# Mutating a helical minibinder against a fungal GIT1 C-terminal domain protein

The starting design was an 81-residue minibinder that laid two helices, joined by a loop, against a mostly helical target: an ARF GTPase-activating protein GIT1 C-terminal domain-containing protein from Agaricomycetes incertae sedis.

Target sequence: MTNGSKSDSSATSEGPDEAWAELKAQTEAIVYAIQSVLSGVRSPTPSPTLNENLTQIMTIVSSIVAVCKDNFPPGAQTQGEEILCELGEHANKLSEVQAQTEVSKEARQVIAKSSFAVANAMKGLIKL

Starting design: PRPGESPEEFRRRKRERRKGMRIADRVDRKQDKVYRKYRALMAVADPGSEEDHQRAIDLEEEWDRLFLPFLDAMGVVHANG

The predicted pose of the binder on its target:
Amino acid sequence: MTNGSKSDSSATSEGPDEAWAELKAQTEAIVYAIQSVLSGVRSPTPSPTLNENLTQIMTIVSSIVAVCKDNFPPGAQTQGEEILCELGEHANKLSEVQAQTEVSKEARQVIAKSSFAVANAMKGLIKL
Amino acid sequence: PRPGESPEEFRRRKRERRKGMRIADRVDRKQDKVYRKYRALMAVADPGSEEDHQRAIDLEEEWDRLFLPFLDAMGVVHANG
Repeated sequence: MTNGSKSDSSATSEGPDEAWAELKAQTEAIVYAIQSVLSGVRSPTPSPTLNENLTQIMTIVSSIVAVCKDNFPPGAQTQGEEILCELGEHANKLSEVQAQTEVSKEARQVIAKSSFAVANAMKGLIKL
Repeated sequence: PRPGESPEEFRRRKRERRKGMRIADRVDRKQDKVYRKYRALMAVADPGSEEDHQRAIDLEEEWDRLFLPFLDAMGVVHANG
């Protein structure tokens, strides 16, 4: 993008095709971040990148919600909104656990469960 | 149809898309079954149990192995321009 100053701060919801392309672009990033989180909580010693990957998941979820909320196919609005709500709920759960002083075995289990739920919800969005 | 695409090329592309969607539906149903097992496990899993921990990992990996085939069937693969 040699003259890429055209709307570099603007939203990406020009239409369903552009939203789909953006969803596709974010899918690999969030899946990679989720896989890193799951790997990072599998051992008793927390991964040094765990916090960064949790933040990335939450950031990408926010972006996906913004991109998708006005761009569902006809007839998919209700199901799509439910999926976005689920994404937000699990991102909030990750945020709450990230704020804890210590990462207990219980906290690691919550992190794994909510991160995986985000991945599964992403699959639901892609399928719409 | 696309510019320069013959009617036969268009019909072939349409057939391949329908095939891809049927594959994606099949893989999606398999992933849904795995995810349901995962949720059932995690509802009762003991955070201190190595057995529960390993079972959760196995289900996560099973789901993950199905995800690339799902994305490919949906046409979300990076190499697809």

The binder's first helix ran along the target's Phe116, Lys123 and Lys127, and its loop reached Gln109. Its second helix stretched from the target's Arg42 across to Trp20.

All structures and binding effects here were computational predictions, not measurements. Each mutant was compared with the reference, meaning the best design up to that point. Mutated positions always belong to the binder.

## Pro47→Gln

Pro47, in the loop, rested against the target's Lys105, Glu106 and Gln109. Modeling suggested that with glutamine here the binder lost affinity. Gln47 found no lasting partner, and the binder's Ala45 and His53 lost their hydrogen bonds to the target. The rigid proline probably helped hold the loop in place.

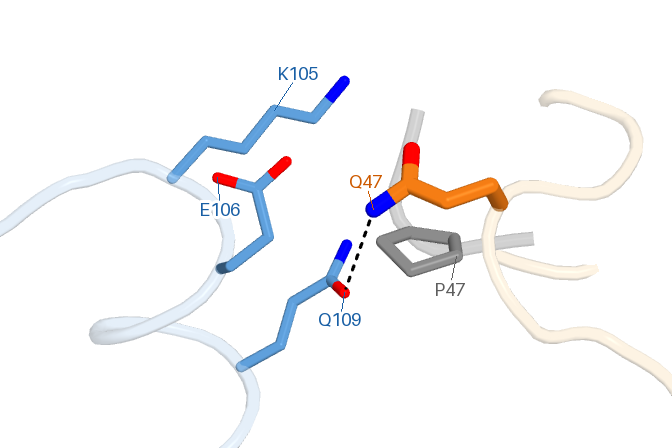
Pro47→Gln near the target's Lys105, Glu106 and Gln109, with the old binder overlaid on the new pose (old side chain gray, new one orange, target residues blue). The close-ups each come from a single predicted structure, whose polar contacts are dashed; the discussion ignores those that don't recur across predictions.

## Asn80→Gln

Asn80, at the end of the second helix, only grazed the target's Lys24. With glutamine in its place, affinity was expected to hold steady. Gln80 made no consistent contact, and there had apparently been little to lose.

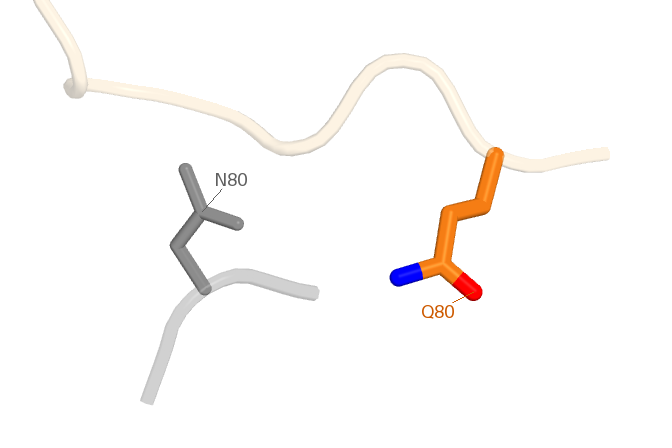
Asn80→Gln, with the old binder overlaid on the new pose and no target residue near enough to draw.

## Tyr38→Trp

Tyr38, in the first helix, lay against the target's Phe116. Tryptophan here greatly weakened the predicted interaction. Trp38 kept Phe116 and added the target's Lys113, but the binder's Tyr35, Ala45 and Pro47 each gave up contact. The larger ring may have disturbed the surrounding fit.

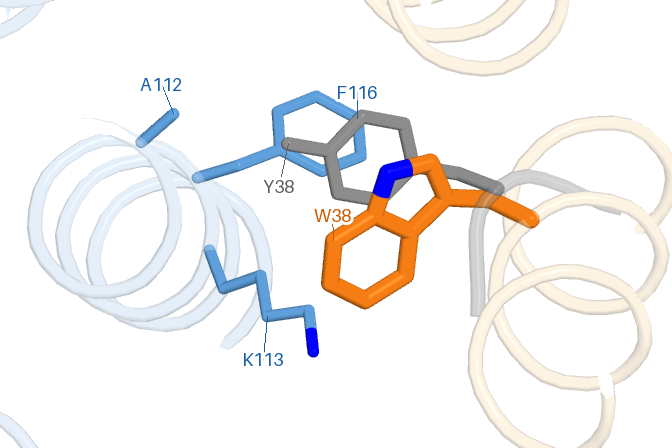
Tyr38→Trp beside the target's Ala112, Lys113 and Phe116.

## Glu60→Lys

Glu60, in the second helix, lay on the target's Leu38 and Phe116 and formed a salt bridge with its Arg42. The lysine mutant was predicted to bind worse. Lys60 kept the packing and reached the target's Ala112, but the bridge was gone. A positive charge was probably unwelcome in a largely nonpolar patch bordered by arginine.

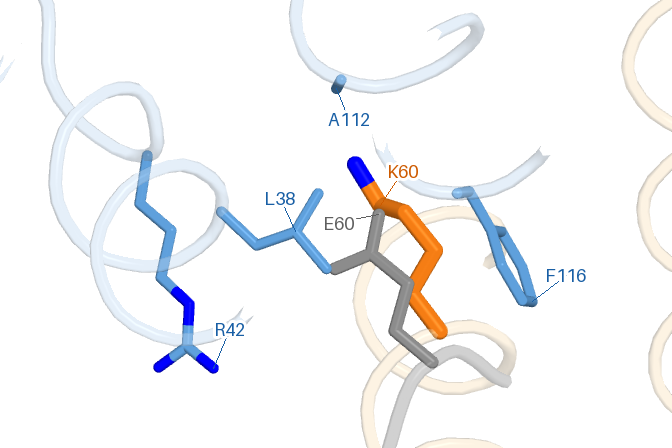
Glu60→Lys among the target's Leu38, Arg42, Ala112 and Phe116.

## Met74→Phe

Met74, late in the second helix, leaned on the target's Ile126 and Lys127. In the model, the binder retained its affinity with phenylalanine. Phe74 kept both partners and added the target's Trp20, so either large hydrophobic residue seemed to serve. The mutation was not kept.

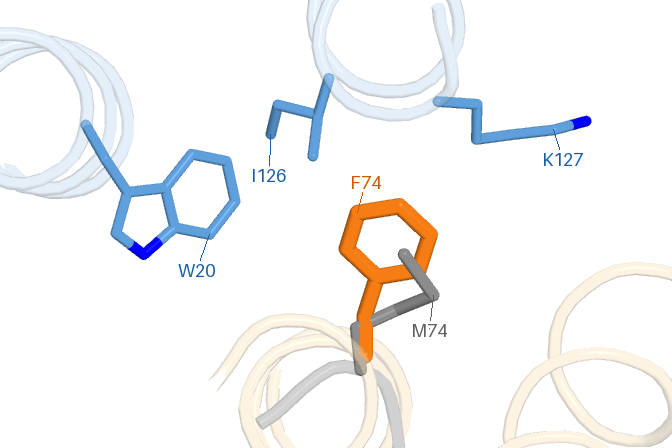
Met74→Phe beside the target's Trp20, Ile126 and Lys127.

## Glu61→Trp

Glu61, in the second helix, also formed a salt bridge with the target's Arg42. With tryptophan there, computed affinity fell. Trp61 settled on nothing, so the likely cost was a charge pair surrendered with no packing in return.

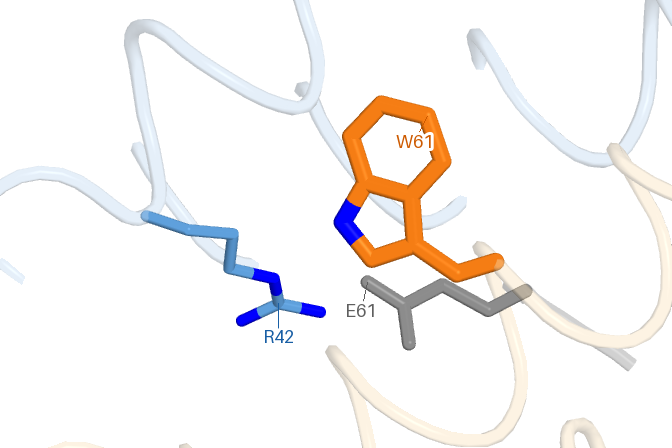
Glu61→Trp near the target's Arg42.

## Gln31→Met

Gln31, in the first helix, lay along the target's Lys123. Methionine strengthened the predicted interaction, and this mutant became the reference. Met31 had the same partner, while the binder's Asp28 lost its salt bridge to the target's Lys127, so the contacts alone did not explain the gain. Methionine may simply suit the lysine's hydrocarbon stem better than an amide does.

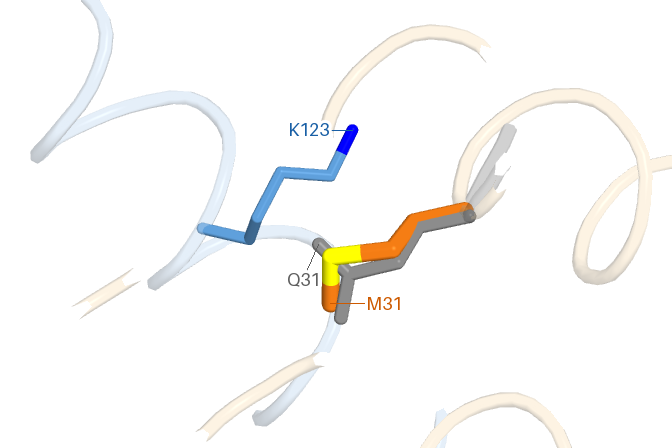
Gln31→Met against the target's Lys123.

## Tyr38→Ile

In the new reference, Tyr38 touched the target's Lys113 as well as Phe116. The isoleucine mutant was predicted to bind far worse. Ile38 reached only Phe116, and the binder's Glu61 lost its bridge to the target's Arg42. Since both a larger and a smaller residue fared badly, the site seemed to need tyrosine's particular shape or its hydroxyl.

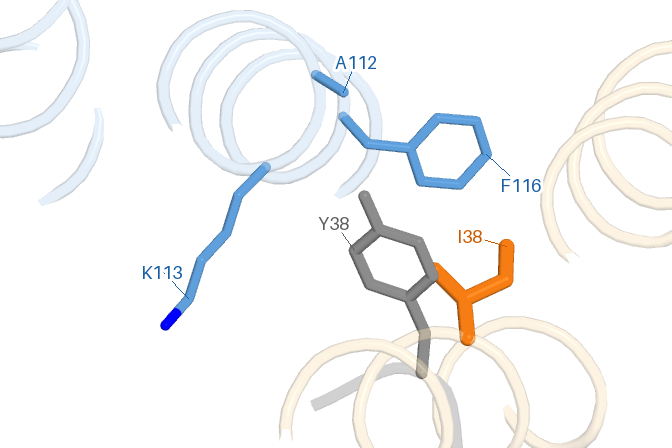
Tyr38→Ile beside the target's Ala112, Lys113 and Phe116.

## Trp63→Phe

Trp63, midway along the second helix, sat among the target's Phe116, Ala119, Asn120 and Lys123 and hydrogen-bonded to Asn120. Modeling indicated a loss of affinity with phenylalanine. Phe63 kept those neighbors but not the hydrogen bond, and the binder's Pro47 came away from the target. The indole's greater bulk, its NH, or both probably mattered.

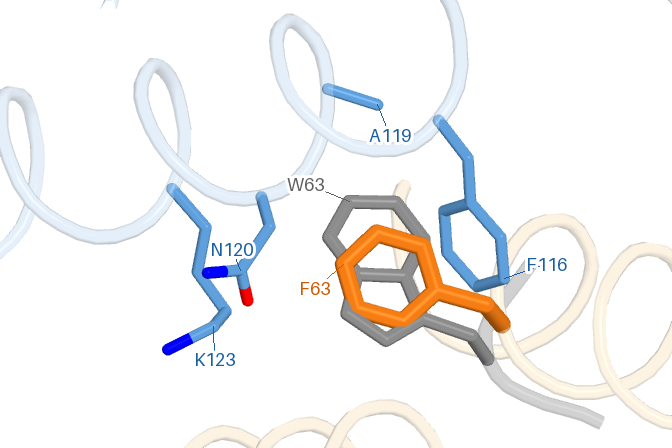
Trp63→Phe among the target's Phe116, Ala119, Asn120 and Lys123.

## Ala45→Glu

Ala45, in the loop, only brushed the target's Gln109 in this reference. With glutamate, affinity was expected to drop. Glu45 found no stable partner, and the binder's Tyr38, Met42 and Pro47 each lost some packing. A longer, charged side chain may have unsettled the loop.

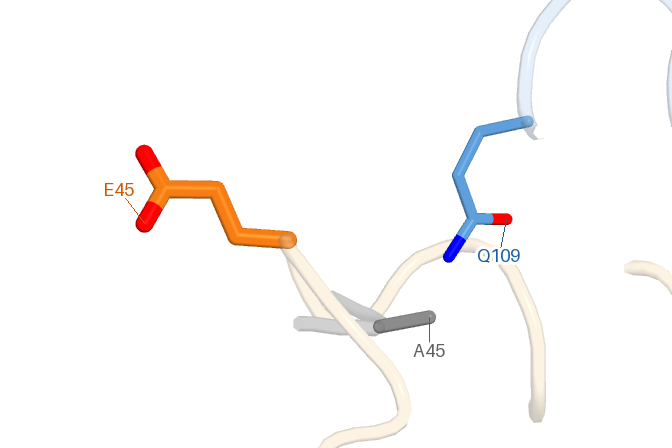
Ala45→Glu near the target's Gln109.

## Glu61→Asp

Glu61 was still paired with the target's Arg42. Shortening it to aspartate left the predicted interaction essentially alone, and the reference stood. Asp61 made the same salt bridge. Taken with the tryptophan mutant, this suggested that charge counted for more than length here.

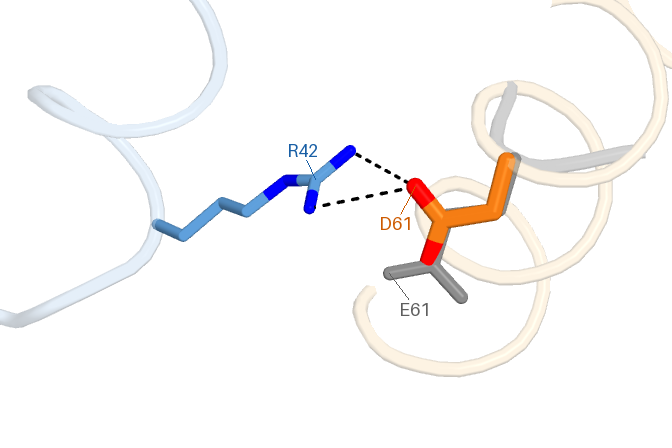
Glu61→Asp beside the target's Arg42.

## Val77→Phe

Val77, near the binder's C terminus, made only glancing contact with the target's Glu28. The phenylalanine mutant was computed to bind no differently and was not kept. Phe77 did lie against Glu28, but an aromatic ring probably gained little from an acidic residue at the rim.

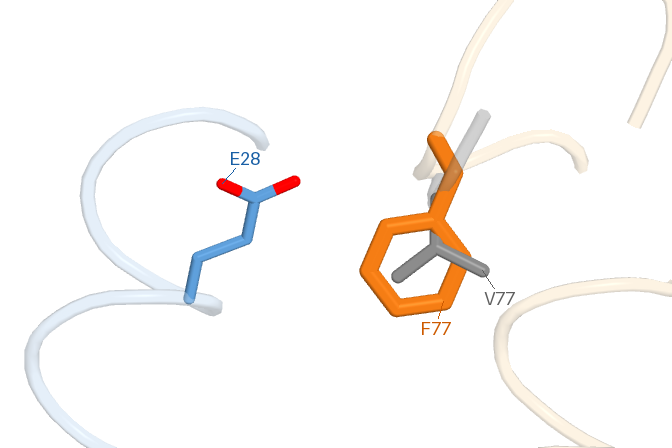
Val77→Phe beside the target's Glu28.

## Pro7→Arg

Pro7, early in the first helix, had no regular contact with the target. The model suggested that affinity was retained with arginine, and the reference was unchanged. Arg7 made no regular contact either, presumably being too far from the interface to matter.

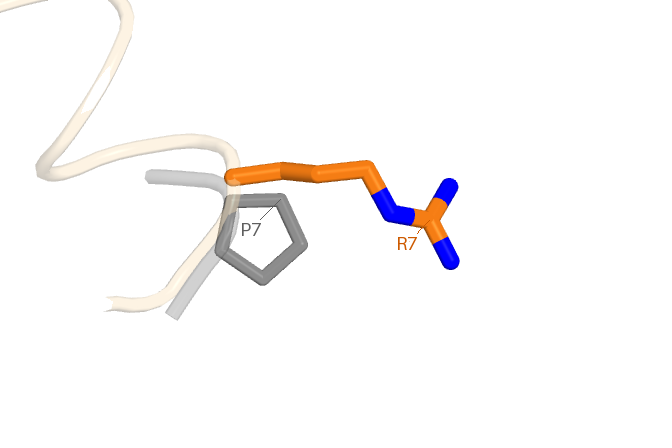
Pro7→Arg, with no target residue near enough to draw.

## Arg39→Met

Arg39, in the first helix, had no settled partner on the target. With methionine, predicted affinity stayed about level, so this too was left behind. Met39 did reach the target's Lys113 and Ala117, but the extra packing brought no clear benefit, for reasons the contacts did not reveal.

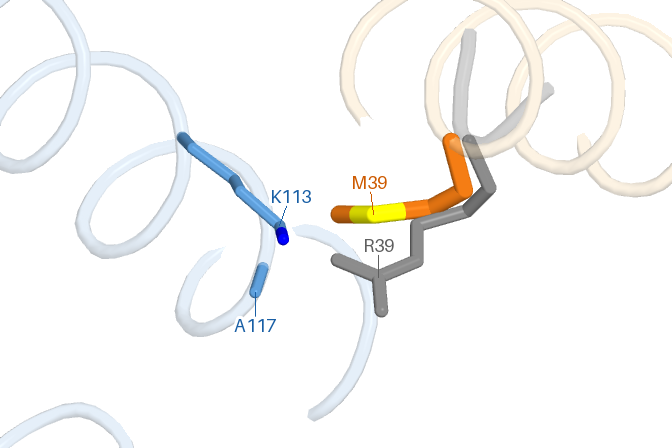
Arg39→Met beside the target's Lys113 and Ala117.

## Glu60→Met

Glu60 still lay on the target's Leu38 and Phe116 and bridged to its Arg42. Methionine strengthened the modeled interaction, and this mutant became the reference. Met60 gave up the bridge but nestled among the target's Leu38, Ala112, Lys113 and Phe116. The pose shifted, and the binder's Pro47 and Gly48 gained backbone hydrogen bonds to the target's Gln109 and Lys105, respectively. Lysine had lost the same bridge with the opposite result, so this patch apparently preferred an uncharged, hydrophobic chain.

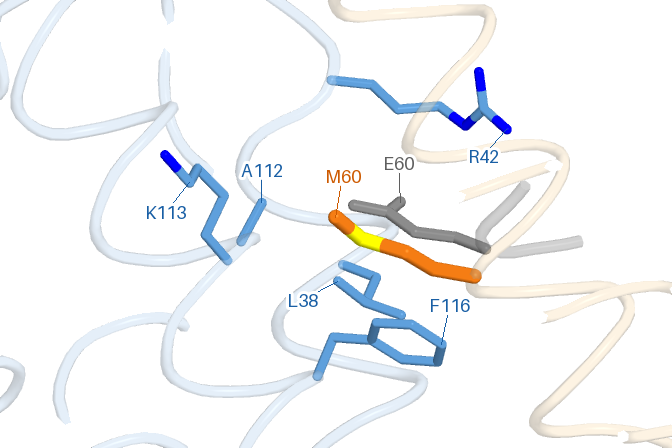
Glu60→Met among the target's Leu38, Arg42, Ala112, Lys113 and Phe116.

## Asp58→Asn

In the shifted pose, Asp58 of the second helix formed a salt bridge with the target's Arg42. The asparagine mutant was predicted to bind worse. Asn58 held no steady contact, the pose moved again, and the binder's Gly48 lost its hydrogen bond. Because asparagine is nearly the same size as aspartate, the missing charge was the likely cause.

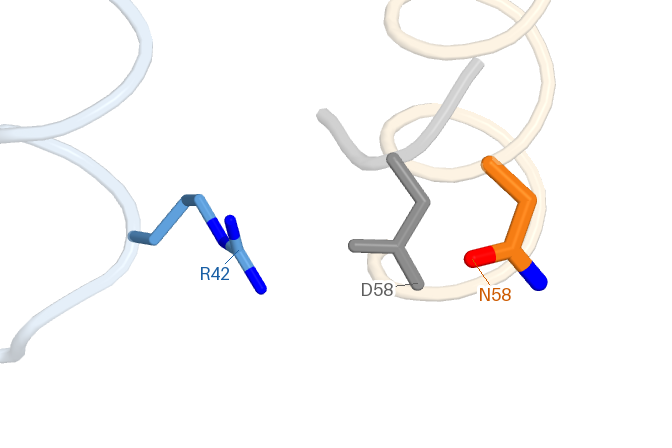
Asp58→Asn near the target's Arg42.

## The resulting design

The best design carried Gln31→Met and Glu60→Met. It was predicted to bind far better than the starting design, with a confidently modeled interface.

Final sequence: PRPGESPEEFRRRKRERRKGMRIADRVDRKMDKVYRKYRALMAVADPGSEEDHQRAIDLMEEWDRLFLPFLDAMGVVHANG

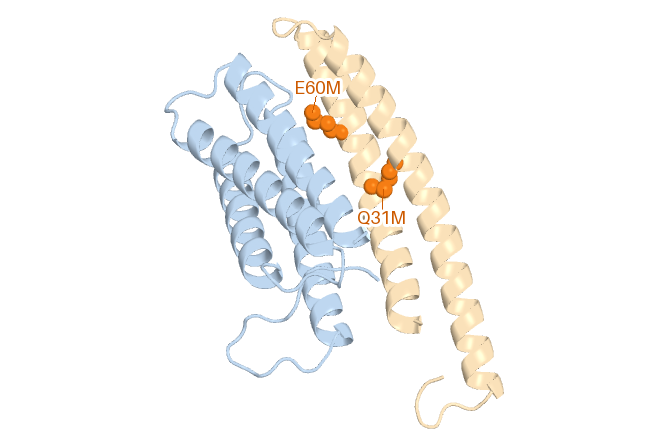
The final complex, with the target pale blue, the binder pale orange and the side chains that differ from the start shown as orange spheres.

## What this target wants

The predictions favored a hydrophobic center around the target's Phe116, supplied by the binder's Tyr38, Met60 and Trp63. Position 38 was the least forgiving, with tyrosine far ahead of tryptophan or isoleucine. Position 60 did best with a flexible nonpolar chain. Position 63 preferred tryptophan, although its hydrogen bond was absent from the final pose. Methionine at 31 suited the target's Lys123, and either methionine or phenylalanine at 74 served against its Ile126.

Around that center, the models favored acids facing the target's basic residues: aspartate at 58 and either acid at 61 for Arg42. The binder's Asp28 and Asp32 paired with the target's Lys123, and its Phe67, Phe70 and Leu71 extended the hydrophobic face, though none of these was tested by mutation. The loop did best with Ala45 and Pro47 left in place.

The predictions argued against a positive charge at 60, removing the acid at 58 or 61, and longer polar side chains in the loop. Extra contact at the margins, as at 39 and 77, did not by itself raise predicted affinity.